Mutations in a minibinder against a Sulfolobaceae PIN domain-containing protein

The target is a PIN domain-containing protein from Sulfolobaceae.

Target sequence (possibly a single domain): MENDRMGFSRDLKVLVDTNILLYVYDGLDPFNKVLEFLDYKPSFFIHSTVLRELDILFEKNKKGFIISSRIKIARKYLEVYKNLWNLINDYDDLPTDEALIRTALKHNMFIFTNDKELKNDAIKKGIGVLFLQNRSKIIKSLYPI

Starting binder sequence: MTPEERARAAAAEELWDLLDEAVRTGTPEALARASRFVEENAQYVKNLGNPLYVLDRALRRQQ

Structures and effects are computed rather than measured, each effect coming from a comparison of predicted interfaces.

1. L19E is predicted to diminish binding greatly relative to the starting design. L19, in binder helix 1, only grazes target K76, yet with glutamate there the binder cannot be placed reliably on the target. So marginal a contact hardly explains the loss. Leucine may instead support the binder's own hydrophobic packing, where a charge would be costly. The starting design is retained.

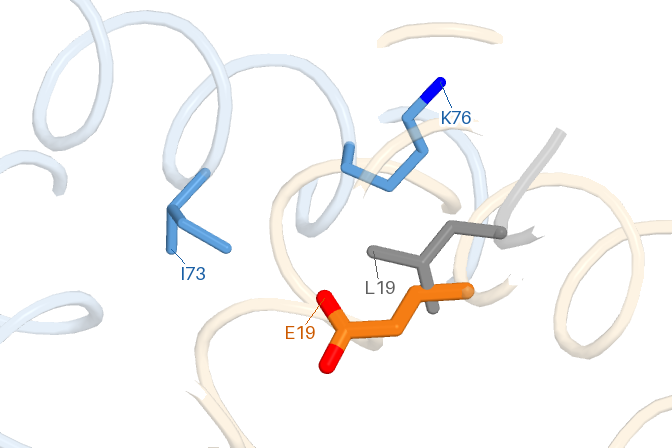
L19E overlaid on the earlier pose, with the old side chain in gray, the new one in orange and target I73 and K76 in blue. Dashes in these pictures mark polar contacts in a single prediction; the discussion ignores those that don't recur across predictions.

2. W16E is predicted to bind worse than the starting design. W16, in binder helix 1, rests against target S69, K72 and I73, whereas the glutamate variant has no dependable binding position. An acid might complement the lysine, but that apparently cannot replace a broad ring lying over the isoleucine and the lysine's hydrocarbon stem. Tryptophan stays.

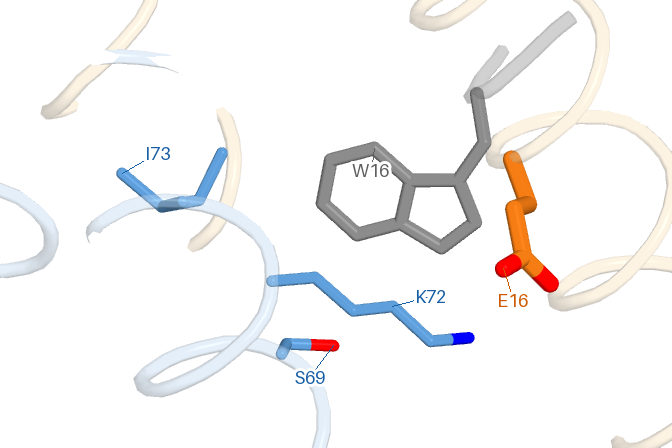
W16E beside target S69, K72 and I73.

3. E13D is predicted to boost binding. Neither acid at this position in binder helix 1 touches the target consistently. Elsewhere, binder R61 gains a salt bridge to target D29 and packing against target N32, while binder A58 loses contact with target V80. The mutation shortens the side chain without changing its charge, so the benefit may come indirectly from a small shift in how the binder sits. E13D is carried forward.

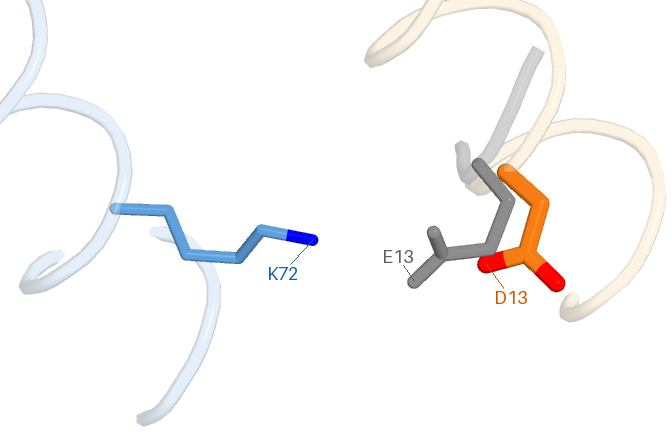
E13D shown with target K72.

4. Q62M is predicted to stabilize the complex further. Near the end of binder helix 3, glutamine lies against target V80 and Y81. Methionine keeps the contact with Y81 and reaches target N83 in place of V80. A flexible, nonpolar side chain plausibly suits the tyrosine ring better than a polar amide does. The best design so far now carries E13D+Q62M.

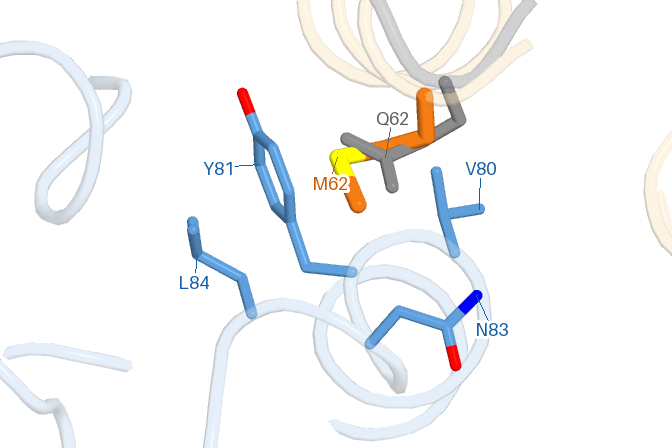
Q62M among target V80, Y81, N83 and L84.

5. S35D is predicted to be strongly damaging. Position 35, in binder helix 2, makes no lasting target contact as serine or aspartate. Binder A58 regains target V80, but binder V23 parts from target K76 and binder R61 from target N32. A larger, charged residue may disturb the packing of the binder's helices and thereby alter the interface from a distance. The mutation is dropped.

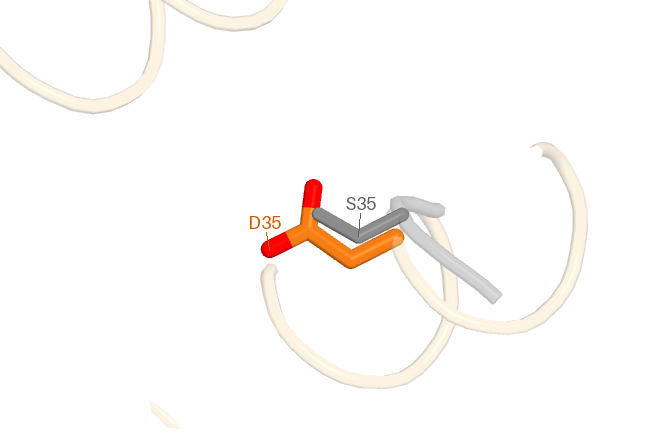
S35D, with no target residue close enough to be drawn.

6. D56Y is predicted to bind far better than the best design so far. The position lies in binder helix 3, but neither residue engages the target steadily. Helix 1 changes its contacts: binder W16 gains target K76 and leaves target S69, while binder R8 and A12 both leave target F65. These shifts do not clearly explain so large a gain, although tyrosine might improve packing within the binder. Subsequent trials build on E13D+D56Y+Q62M.

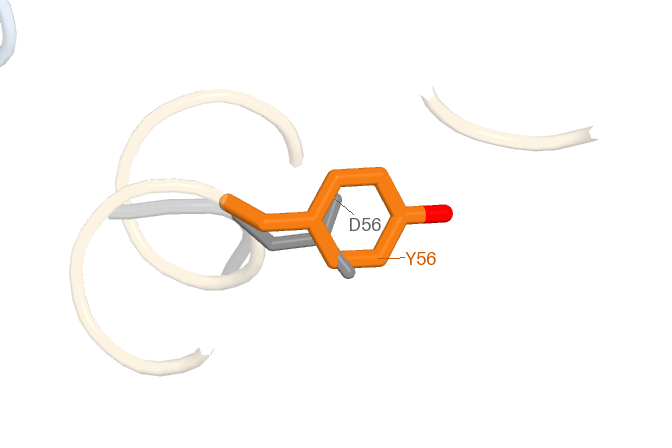
D56Y, with no target residue within drawing range.

7. A58F is predicted to destabilize the complex severely. A58, in binder helix 3, sets its methyl group against target Y81, and with phenylalanine the model finds no convincing arrangement of the two proteins. Aromatic rings often pair well, but the helix probably approaches the target too closely here to admit one. Alanine is kept.

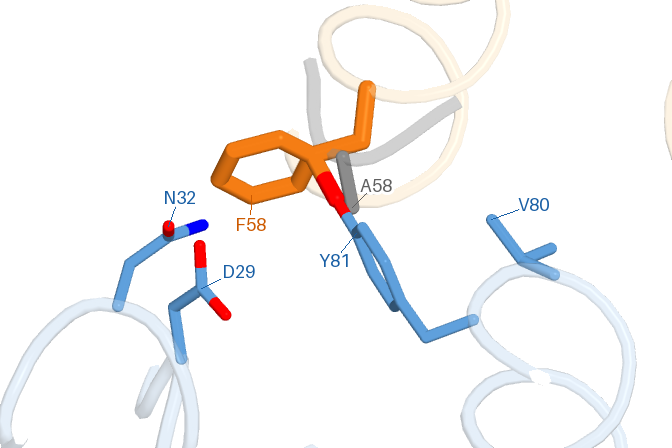
A58F with target D29, N32, V80 and Y81.

8. L55T is predicted to diminish binding sharply. L55, in binder helix 3, nestles against target K76 and Y77, while the placement of the threonine variant is uncertain. Threonine is shorter, more polar and less suited to a helix, so it probably cannot cover the lysine stem and tyrosine ring as leucine does. The mutation is not retained.

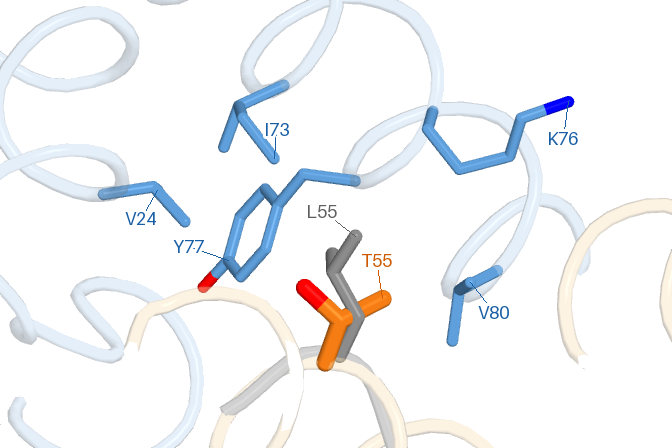
L55T overlaid on the earlier pose, with target V24, I73, K76, Y77 and V80.

9. W16L is predicted to bind much worse. In the best design so far, binder W16 spans target K72, I73 and K76, and leucine leaves the complex without a well-defined geometry. Together with the glutamate result in trial 2, this suggests that the position depends on the wide, flat surface of tryptophan and that hydrophobicity alone is insufficient. W16 remains.

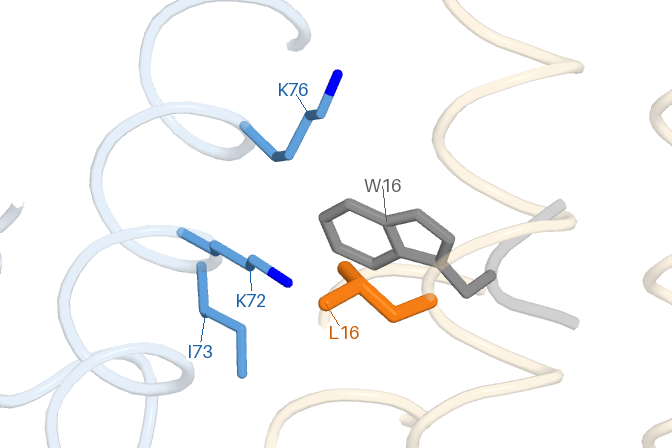
W16L next to target K72, I73 and K76.

10. K46F is predicted to be damaging. The residue sits in a binder loop and has no persistent target contact before or after the change, so the contacts do not account for the result. One possibility is that an aromatic ring fits poorly where the loop held a flexible, charged side chain. Lysine is retained.

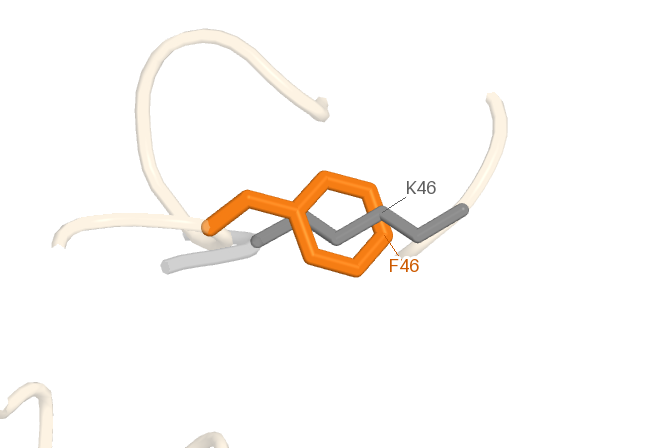
K46F, with no target residue near enough to appear.

11. T2S is predicted to be tolerated, leaving binding about the same. Position 2 lies in the binder's N-terminal loop, where neither residue holds a contact with the target. Serine keeps the hydroxyl and gives up only a methyl group, which is consistent with a neutral result. The best design so far keeps threonine.

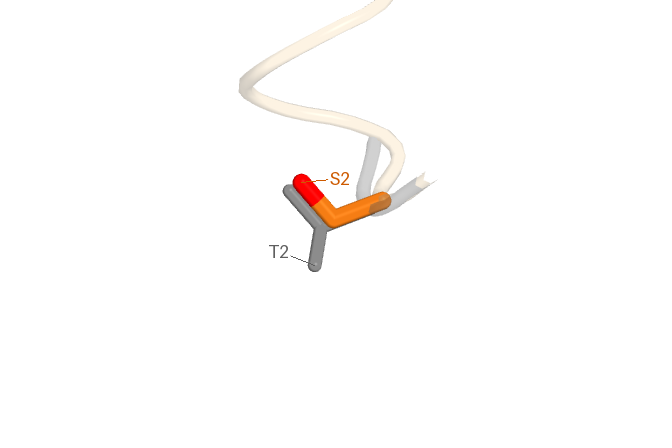
T2S, with no target residue in drawing range.

12. W16A is predicted to destabilize the complex greatly. Alanine removes the ring through which binder helix 1 covers target K72, I73 and K76, and no reliable binding mode emerges. Glutamate, leucine and alanine all fall short here, supporting the inference that a large packing surface matters. Glutamate was compared with an earlier design, so its smaller penalty does not establish it as the better substitute. The mutation is discarded.

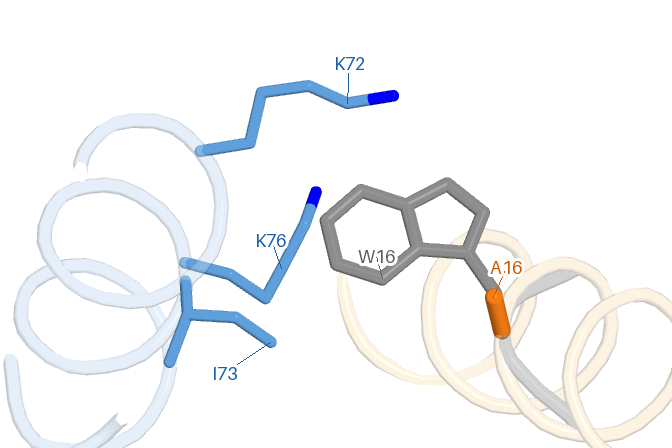
W16A superimposed on the earlier pose, with target K72, I73 and K76.

13. A58D is predicted to be highly damaging. Binder A58 touches target Y81, whereas the aspartate variant cannot be positioned with confidence. A carboxylate would probably have to shed water in a tight space, and it might also be repelled by target D29. Since phenylalanine fares badly too, the site appears to need a residue that is both small and uncharged. Alanine again stays.

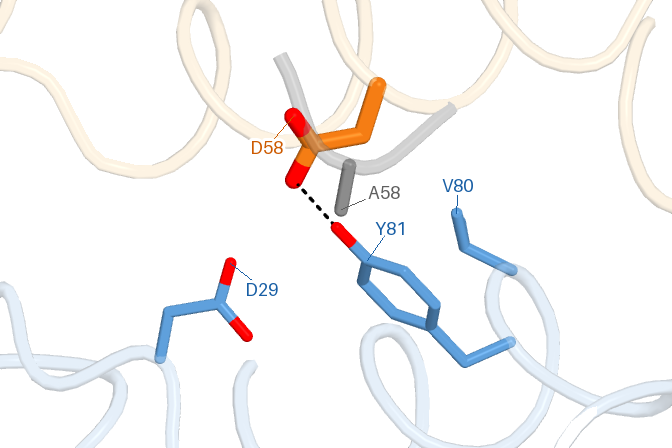
A58D alongside target D29, V80 and Y81.

14. R61F is predicted to leave binding essentially unchanged. R61, in binder helix 3, forms a salt bridge with target D29, leans on target N32 and hydrogen-bonds to target Y81. Phenylalanine exchanges these interactions for packing against target L35 and Y81. The new nonpolar contacts seem to offset the lost polar ones, so quite different chemistries can serve here. With no clear gain, arginine is kept.

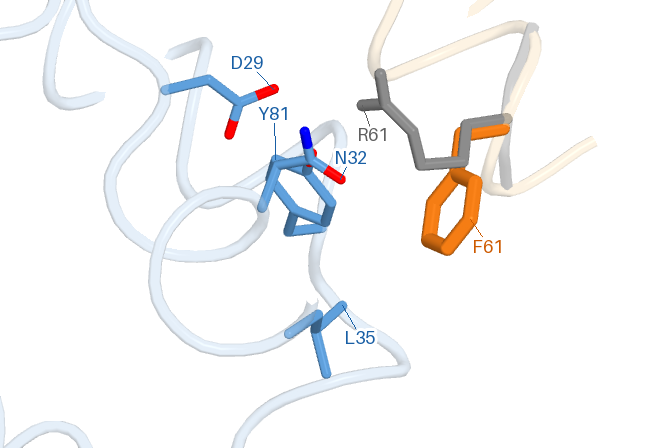
R61F with target D29, N32, L35 and Y81.

15. L55D is predicted to bind far worse. The leucine that joins binder helix 3 to target K76 and Y77 becomes a short acid, and the binder's location on the target becomes uncertain. Any attraction to the lysine appears too weak to compensate. As with threonine, lost hydrophobic bulk and a poorer helix former are likely causes. Leucine remains in place.

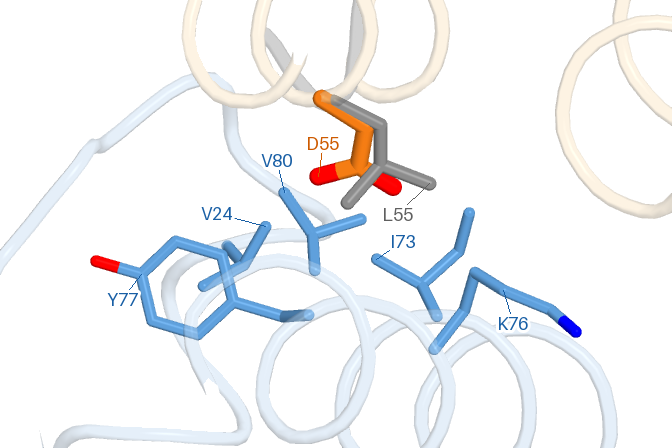
L55D laid onto the earlier pose, with target V24, I73, K76, Y77 and V80.

16. V54S is predicted to diminish binding drastically. V54, in binder helix 3, fits against G27 and D29 in a target loop, while serine yields no trustworthy model of the complex. Glycine leaves the loop backbone accessible, and the methyl groups of valine probably cover it in a way that a small polar side chain cannot. The mutation is not adopted.

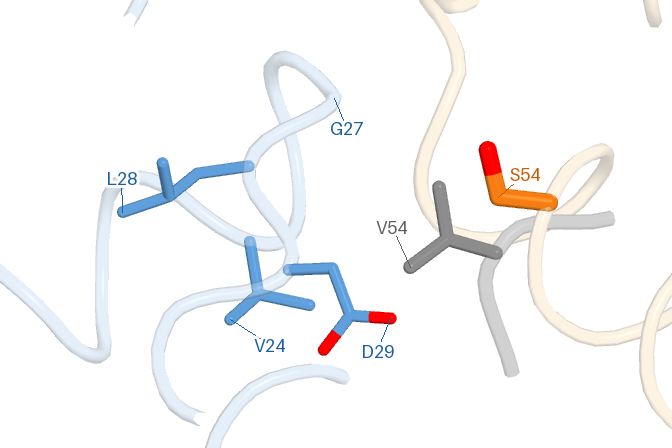
V54S near target V24, G27, L28 and D29.

The best design overall carries E13D+D56Y+Q62M. It is predicted to bind far better than the starting design, and its interface is modelled with confidence.

Final binder sequence: MTPEERARAAAADELWDLLDEAVRTGTPEALARASRFVEENAQYVKNLGNPLYVLYRALRRMQ

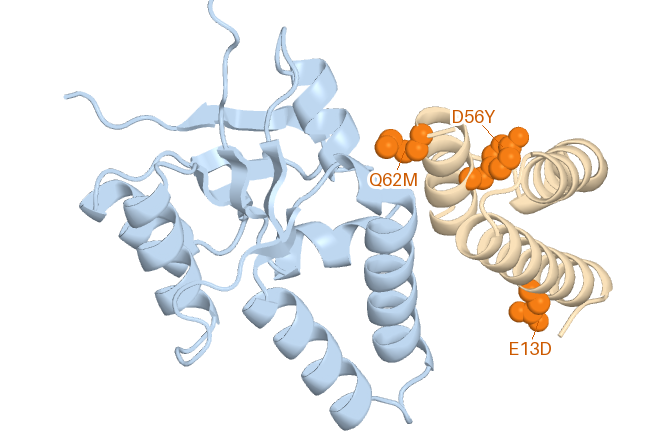
The whole final complex, with the target in pale blue, the binder in pale orange and the side chains changed by E13D+D56Y+Q62M as orange spheres.

For this target, the predictions favor close, largely nonpolar packing from binder helices 1 and 3. On the binder, that means tryptophan at 16 across target K72, I73 and K76, valine at 54 against target G27 and D29, leucine at 55 against target K76 and Y77, and a small alanine at 58 against target Y81. Methionine is preferred to glutamine at binder position 62, and position 61 accepts either arginine's polar contacts or phenylalanine's packing.

The remaining interface positions were not varied, so their preferences are untested. Binder P51 meets target Y25 and I73, binder L59 meets target V80, and binder V23 meets target E79. Binder D20 forms a salt bridge with target K76, although it also lies near the like charge of target E79.

Outside the direct contacts, the predictions favor binder D13 and especially Y56, probably for indirect reasons. They argue against shrinking binder W16, putting short polar or acidic residues at 54 or 55, adding bulk or negative charge at 58, and introducing acids at 19 and 35 or phenylalanine at 46.